# A minibinder for BgtE-20050, step by step

Our target is BgtE-20050, from Blumeria graminis.

Target sequence: MKFINVTLITTTISLFTSFVAAQNSEDFILFACIGVDFYKKSVQDSAAKSHRLGRETINGYPTFYNLRGLPGSRPHKLFPMIPNIHVYNGESDLRYFLIVDSEGDYQGMVYQTRSRYEPCTRVTHEFMR

Starting binder: SIIEILKRIQKGLQRAQRELIRFLDKNYKKKGLEKEVRAAKKALKIVQKALKTVSDTVWELEA

Backbone model:
């Protein structure tokens, strides 16, 4: 079910445009999510776990995520990412999410504000280490 | 309100982060800029820590 709101629709389109551009890079090192960094190994292992779970969930995750124009194969799912935790295993303070496609490939990250999801920034150079 | 002030601070820190990342992306391997690159990396770490703190505070205050 879609909630049609001019502000929400505009935000969603803007998020998608930025997200698609980020997905065309081959050299990512981490996602920077408003001051929290999620490194490639944690991202890869989390995508694998989300895919391995199939229809099973941990506290309702992975959960389907339906945003038009996402790269990769539909349907997509959100899987939690917890700061300083290598792979989500039921922790409760959920603010950050990995987007995983139907093939198990990660497509990006978002963080949650009280009103909407916002894209995380892909960082492709080792200078962030 | 304090929440709106903190949100403005957050936006400023996000802008600073983008500019620092842009500078580093352009210059991190350039000979002759090693001191500037080190300074930018240090500043970026401070900005990222501040962003986390401010973002968490806004989240809690809006609860």
């Amino acid at each position: 079910m879609k909630f049609i709101n001019v502000t929400l629709i505009t935000t969603t389109i803007s998020l998608f445009t930025s997200f698609v551009a980020a997905q065309n890079s081959e050299d990512f090192i981490l996602f920077a999510c408003i001051g929290v960094d999620f490194y490639k190994k944690s991202v890869q292992d989390s995508a694998a776990k989300s895919h391995r779970l199939g229809r099973e969930t941990i506290n309702g995750y992975p959960t389907f995520y339906n945003l038009r124009g996402l790269p990769g194969s539909r349907p997509h799912k959100l899987f939690p990412m917890i700061p300083n935790i290598h792979v989500y295993n039921g922790e409760s303070d959920l603010r950050y999410f990995l987007i995983v496609d139907s093939e198990g490939d990660y497509q990006g990250m978002v963080y949650q504000t009280r009103s909407r999801y916002e894209p995380c920034t892909r960082v492709t150079h080792e200078f962030m280490r | 309100s304090i929440i709106e002030i903190l949100k403005r601070i957050q936006k400023g820190l996000q802008r600073a982060q983008r500019e620092l990342i842009r500078f580093l992306d352009k210059n991190y391997k350039k000979k002759g800029l090693e001191k500037e690159v080190r300074a930018a990396k240090k500043a970026l770490k401070i900005v990222q820590k501040a962003l986390k703190t401010v973002s968490d505070t806004v989240w809690e205050l809006e609860a």

Every structure and binding outcome here is computed, not measured.

## Step 1: D25E

We begin on the binder's first helix, lengthening D25 to glutamate. The starting design has no reliable placement on the target, so we can't say what D25 touches.

The predicted grip of the D25E variant tightens, and it becomes the incumbent, our best design so far. E25 hydrogen-bonds to the target's T124, backbone included, and H125, and rests against H125 and F127. The extra reach probably brings those partners within range.

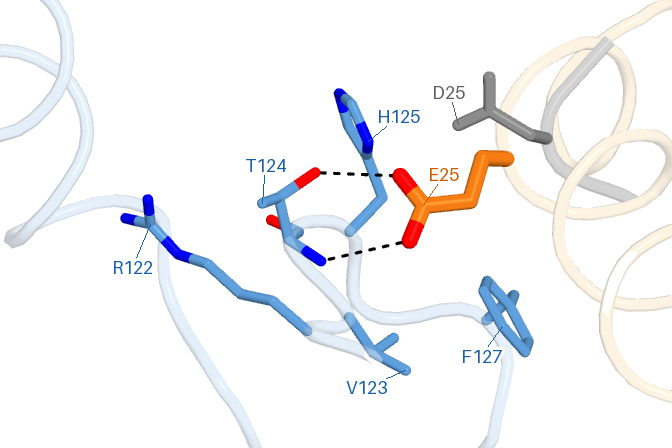
D25E with target residues R122, V123, T124, H125 and F127 in blue, the old side chain in gray and the new one in orange. Only one of the repeated predictions is pictured each time, with dashes for its possible hydrogen bonds; only those that persist from model to model count as bonds in the text.

## Step 2: I21D

One turn earlier, the binder's I21 lies against the target's T121, V123 and F127. It becomes aspartate.

Our model suggests that I21D severely hinders recognition of the target, so the incumbent stays. The variant has no dependable bound arrangement. Likely, a charged group gives up its surrounding water at this largely nonpolar patch and gets little in return.

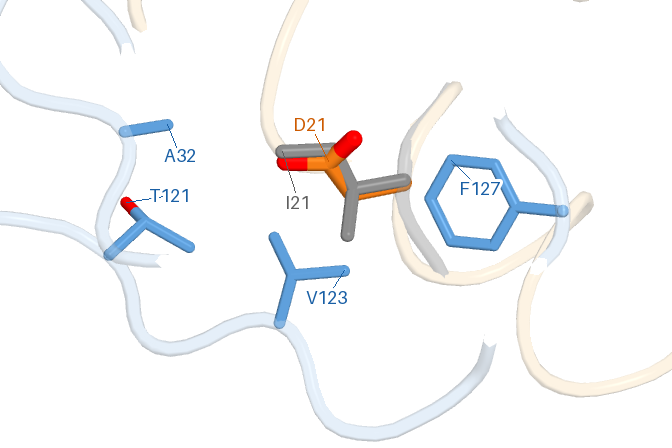
I21D, overlaid on the earlier design's pose, with target residues A32, T121, V123 and F127.

## Step 3: W59I

Let's talk about W59I, on the binder's second helix. The tryptophan lies against the target's R95, T113 and R114, and its backbone hydrogen-bonds to R114.

The substitution badly hurts predicted binding, and W59 stays. The model can no longer place the binder with confidence. Presumably a compact, branched side chain cannot replace the broad ring, a surface that suits arginine neighbors.

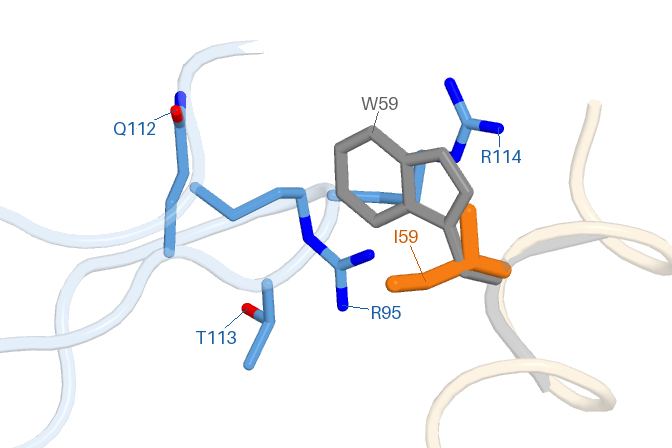
W59I, overlaid on the earlier design's pose, with target residues R95, Q112, T113 and R114.

## Step 4: Q48K

Also on the second helix, Q48 touches the target's G35 and hydrogen-bonds to its D37. It becomes lysine.

The modelled grip tightens, and the Q48K variant is our new incumbent. K48 forms a salt bridge with D37, and lysine's slender shape and positive tip probably suit this spot. Elsewhere, binder L44 gains the target's F127 as binder K41 loses it, and binder I21 leaves the target's T121.

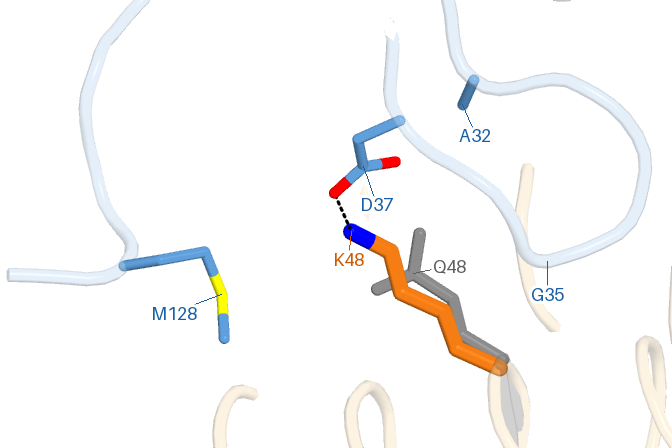
Q48K with target residues A32, G35, D37 and M128.

## Step 5: Q17E

Back on the first helix, Q17 only grazes the target's A32 and G35. Glutamate keeps its shape and adds a negative charge.

Our model suggests that Q17E greatly enhances recognition, so we carry it forward. E17 hydrogen-bonds to the backbone of the target's G35, while the binder's I21, E25 and K48 all gain contacts. E17 also sits near the target's negative D37, normally a cost. Better overall seating may outweigh that, perhaps with K48 softening the repulsion.

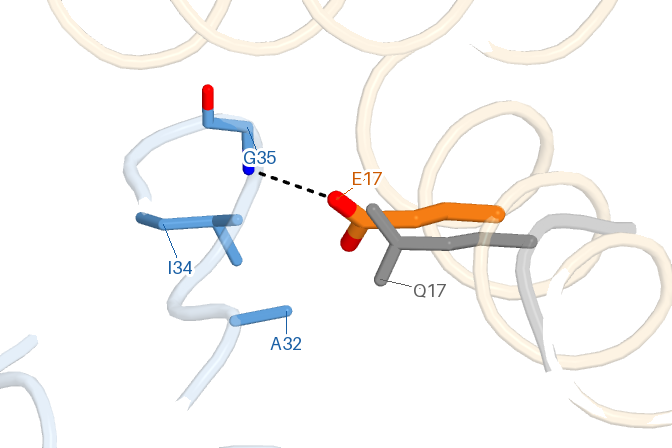
Q17E with target residues A32, I34 and G35.

## Step 6: S55R

Let's talk about S55R. This small serine on the second helix hydrogen-bonds through its backbone to the target's R95.

Arginine hurts predicted binding a great deal, and the incumbent holds. R55 does find partners, leaning on the target's I34 and hydrogen-bonding to that residue's backbone and to target Y96. But it brings positive charge close to R95, and that repulsion plausibly outweighs the additions. The binder's W59 also loses a hydrogen bond to the target's D93.

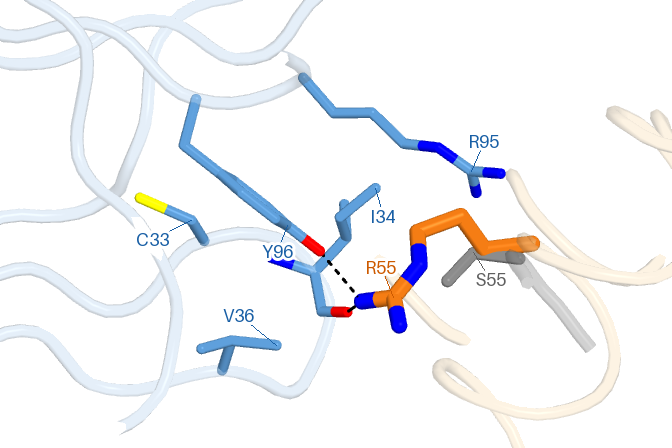
S55R with target residues C33, I34, V36, R95 and Y96.

## Step 7: K48Q

Now binder position 48 returns to glutamine, this time with E17 present. The lysine touches the target's G35 and forms the salt bridge with D37.

The predicted grip loosens sharply, so we keep K48. Q48 still meets G35, but offers D37 only a neutral hydrogen bond, and binder W59 loses its bond to target D93. The penalty is larger than the earlier gain from lysine, possibly because E17 and D37 now face each other without its compensating charge.

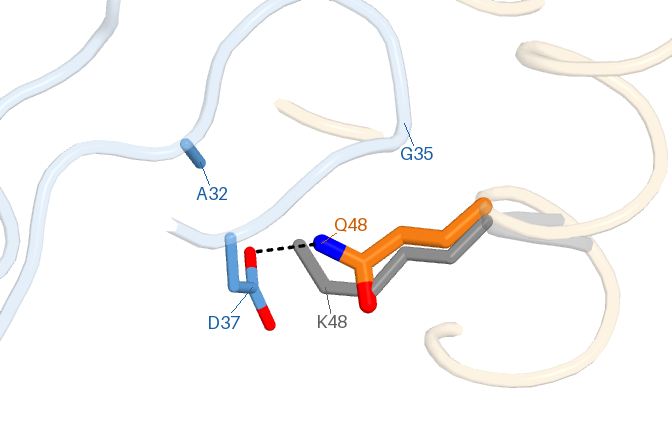
K48Q with target residues A32, G35 and D37.

## Step 8: Q10D

Early in the first helix, Q10 just brushes the target's I34. It becomes aspartate.

Our model suggests that Q10D hinders recognition, and we leave it behind. D10 makes no consistent contact with the target. A shorter, charged side chain may be a poorer neighbor for isoleucine, though so faint a contact explains little.

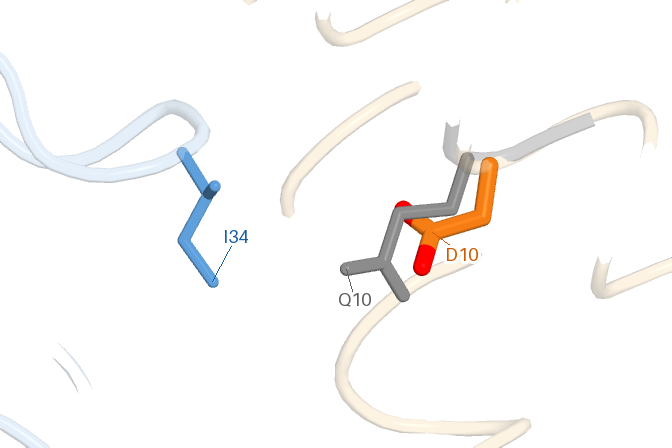
Q10D with target residue I34.

## Step 9: I21E

Let's talk about I21E. The binder's isoleucine, resting on the target's T121, V123 and F127, now gives way to a longer acid than before.

Predicted binding suffers heavily, and I21 remains. Once again, no trustworthy placement emerges. Extra length doesn't rescue the acid, which suggests that the trouble lies in putting a polar group against this greasy surface.

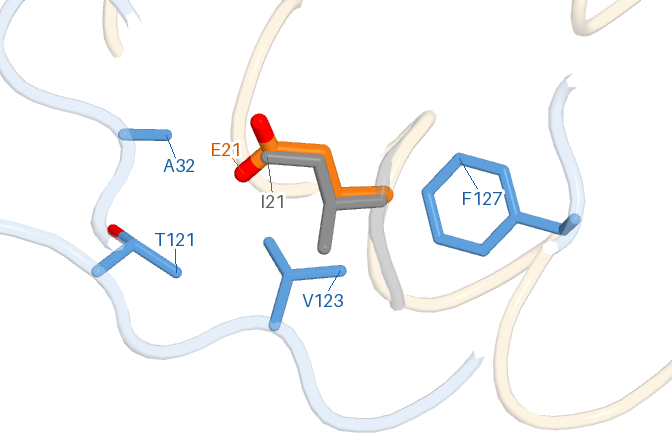
I21E, overlaid on the earlier design's pose, with target residues A32, T121, V123 and F127.

## Step 10: K48S

Here the binder's K48, which touches the target's G35 and pairs with its D37, shrinks to serine.

The computed grip of the K48S variant loosens greatly, so the incumbent stands. S48 only skims G35, and the salt bridge is gone. The binder's E17 and E25 also lose hydrogen bonds to the target backbone at G35 and H125, respectively. Serine seems to lack both the reach and the charge to hold this region in place.

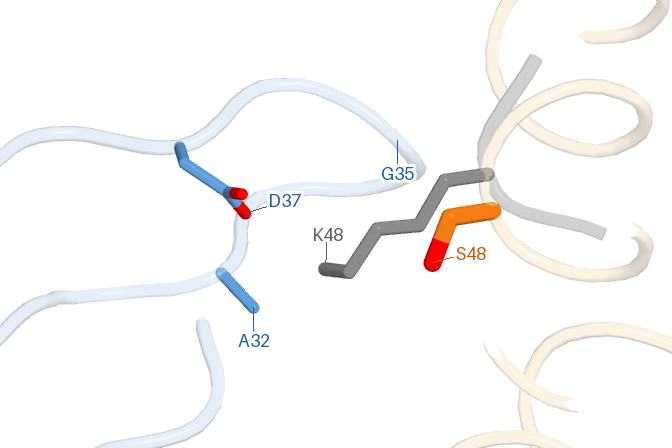
K48S with target residues A32, G35 and D37.

## Step 11: I21N

We return to the binder's I21 and its target partners T121, V123 and F127. The replacement is asparagine, polar but uncharged.

Our model suggests that I21N strongly hinders recognition, and isoleucine stays. N21 scarcely reaches F127, and the binder's E17 and E25 lose hydrogen bonds to the target backbone at G35 and T124. Since a neutral residue fares badly too, the likely common cause at this position is lost hydrophobic packing.

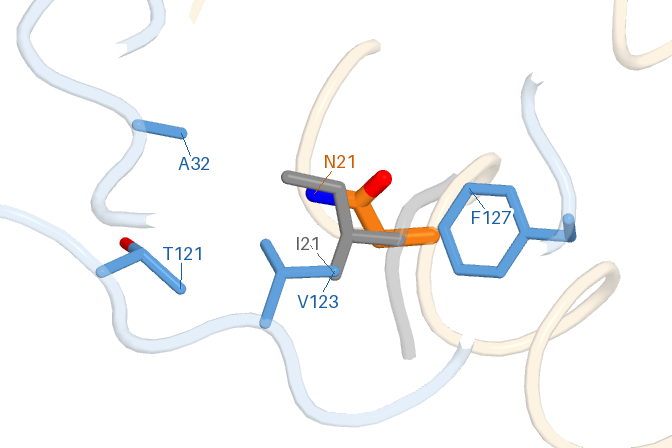
I21N with target residues A32, T121, V123 and F127.

## Step 12: K41R

Let's talk about K41R, on the second helix. The lysine hydrogen-bonds to the backbone of the target's F127 and lies along its M128.

The substitution hurts predicted binding and is not kept. R41 preserves the hydrogen bond but leans on F127 instead of M128, which the binder's L44 now touches. Arginine's wider head may fit less comfortably, but the contacts give no clear explanation.

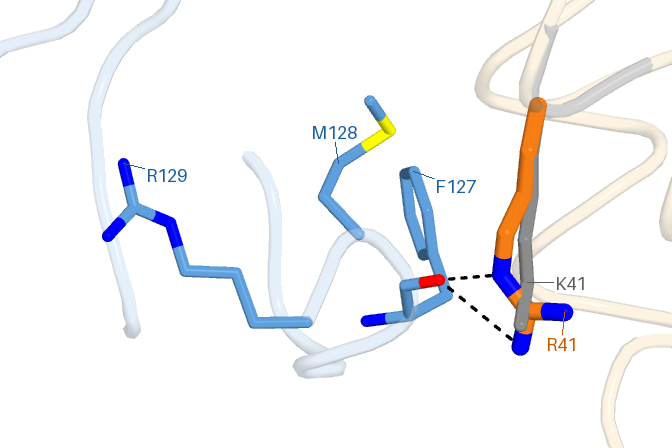
K41R with target residues F127, M128 and R129.

## Step 13: L24A

On the first helix, L24 sits against the target's F127. It is trimmed to alanine.

The predicted grip loosens, so we retain leucine. A24 still touches F127, but presumably covers less of the ring. Other contacts slip as well: the binder's E25 and W59 lose hydrogen bonds to the target's H125 and D93, and binder K45 leaves target M128.

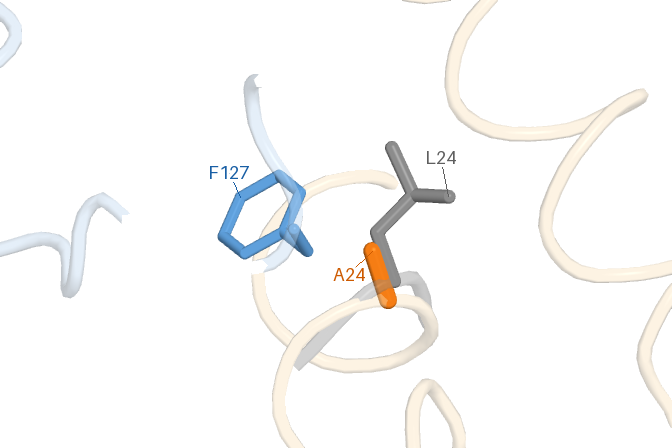
L24A with target residue F127.

## Step 14: S55Y

We come back to the binder's S55, whose backbone hydrogen-bonds to the target's R95. This time it becomes tyrosine.

Our model suggests that S55Y enhances recognition, making this the incumbent. Y55 nestles among the target's I34, R95, Y96 and Y111 and hydrogen-bonds to the backbone of its Q112. A neutral ring probably fills this space without the repulsion arginine brings. The gain comes despite some losses, including the hydrogen bond from binder E17 to target G35.

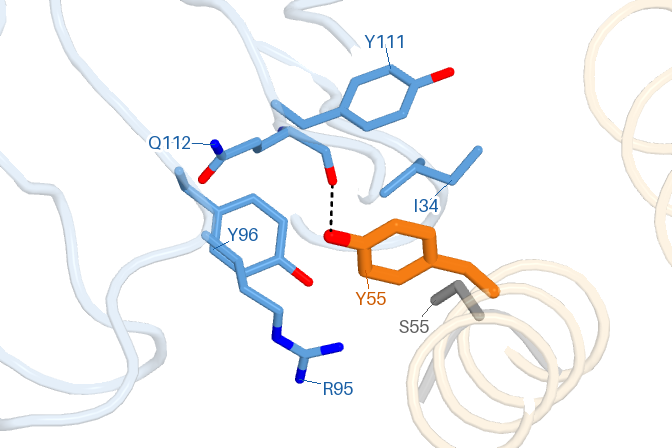
S55Y with target residues I34, R95, Y96, Y111 and Q112.

## Step 15: K48R

Let's talk about K48R. The binder's lysine touches the target's G35 and pairs with its D37, and arginine carries the same charge.

It hurts predicted binding severely, and K48 stays. R48 keeps the salt bridge, but contacts the target's M128 instead of G35. Meanwhile, binder I21 loses target F127, and binder E25 loses its bond to the backbone of target T124. Charge alone is apparently not enough, and the bulkier group may nudge the binder out of position.

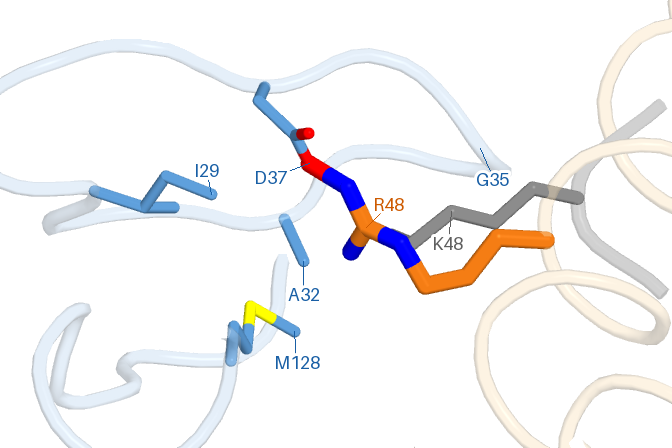
K48R with target residues I29, A32, G35, D37 and M128.

## Step 16: A63Q

At the binder's C-terminus, just beyond the second helix, A63 makes glancing contact with the target's R114. It becomes glutamine.

The modelled grip neither tightens nor loosens appreciably, so the incumbent is unchanged. Q63 finds no lasting partner, perhaps because it sits at the edge of the interface. Binder W59 loses its contacts with R114, and it is unclear why that costs so little.

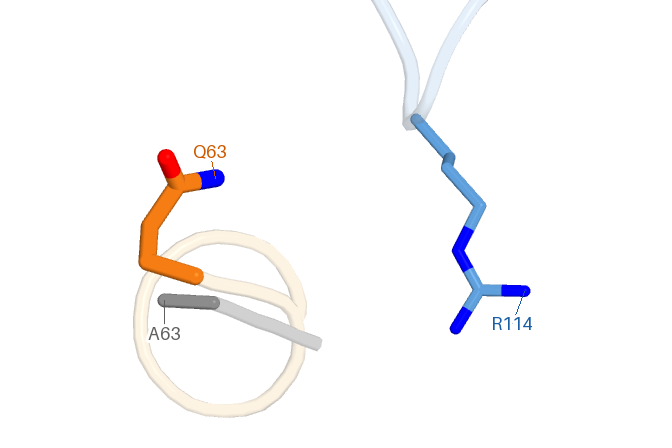
A63Q with target residue R114.

## Step 17: K41I

In the incumbent, K41 hydrogen-bonds to the target backbone at F127 and R129 and touches its M128. It becomes isoleucine.

Our model suggests that K41I leaves recognition about the same, and we stay with lysine. I41 rests on F127 without those hydrogen bonds. The binder's L44 and K48 gain M128, while its I21 and L44 lose F127. New nonpolar contacts may roughly balance what is lost.

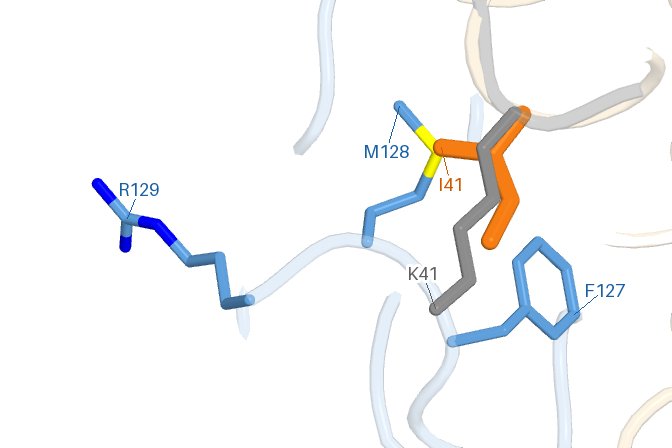
K41I with target residues F127, M128 and R129.

## What this target wants from a binder

Our best design overall is the one from step 14, carrying Q17E, D25E, Q48K and S55Y. It is predicted to bind far better than the start, with a confidently modelled interface.

Final sequence: SIIEILKRIQKGLQRAERELIRFLEKNYKKKGLEKEVRAAKKALKIVKKALKTVYDTVWELEA

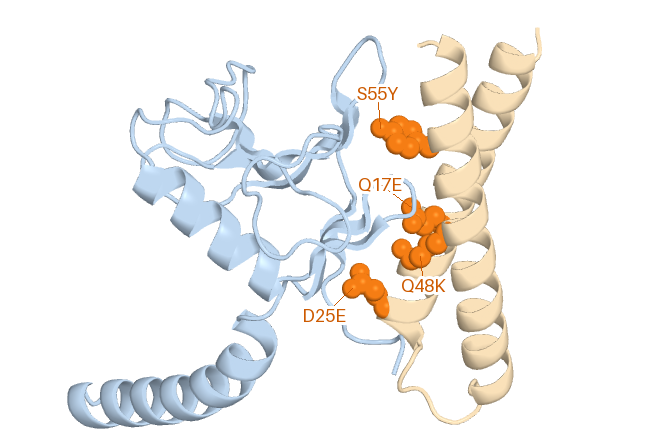
The whole final complex, with the target in pale blue, the binder in pale orange and side chains that differ from the start as orange spheres.

On the binder's first helix, the predictions favor substantial hydrophobic side chains: I21 against the target's V123 and F127, and L24 against that same ring. Beside them, they favor glutamate at 25, long enough to hydrogen-bond with the target's T124 and H125. They also prefer glutamate to glutamine at binder position 17, although its initial hydrogen bond is absent from the final model, whose contacts don't explain the preference.

On the second helix, they favor lysine specifically at 48, opposite the target's D37. They also favor aromatic residues around the target's R95: tyrosine at binder position 55, which reaches the target's I34, Y96 and Y111, and tryptophan at 59, against its T113 and R114. Binder D56 forms a salt bridge with R95 too, though no step tests its importance.

And what should a binder avoid? The largest predicted penalties come from acids or asparagine at 21, from glutamine, serine or arginine at 48, from arginine at 55 and from isoleucine at 59. Aspartate at 10, alanine at 24 and arginine at 41 cost less, while isoleucine at 41 and glutamine at 63 are tolerated. Even substitutions that preserve charge can matter in either direction, so the predictions favor matching each side chain's length and shape to its site as well as its chemistry.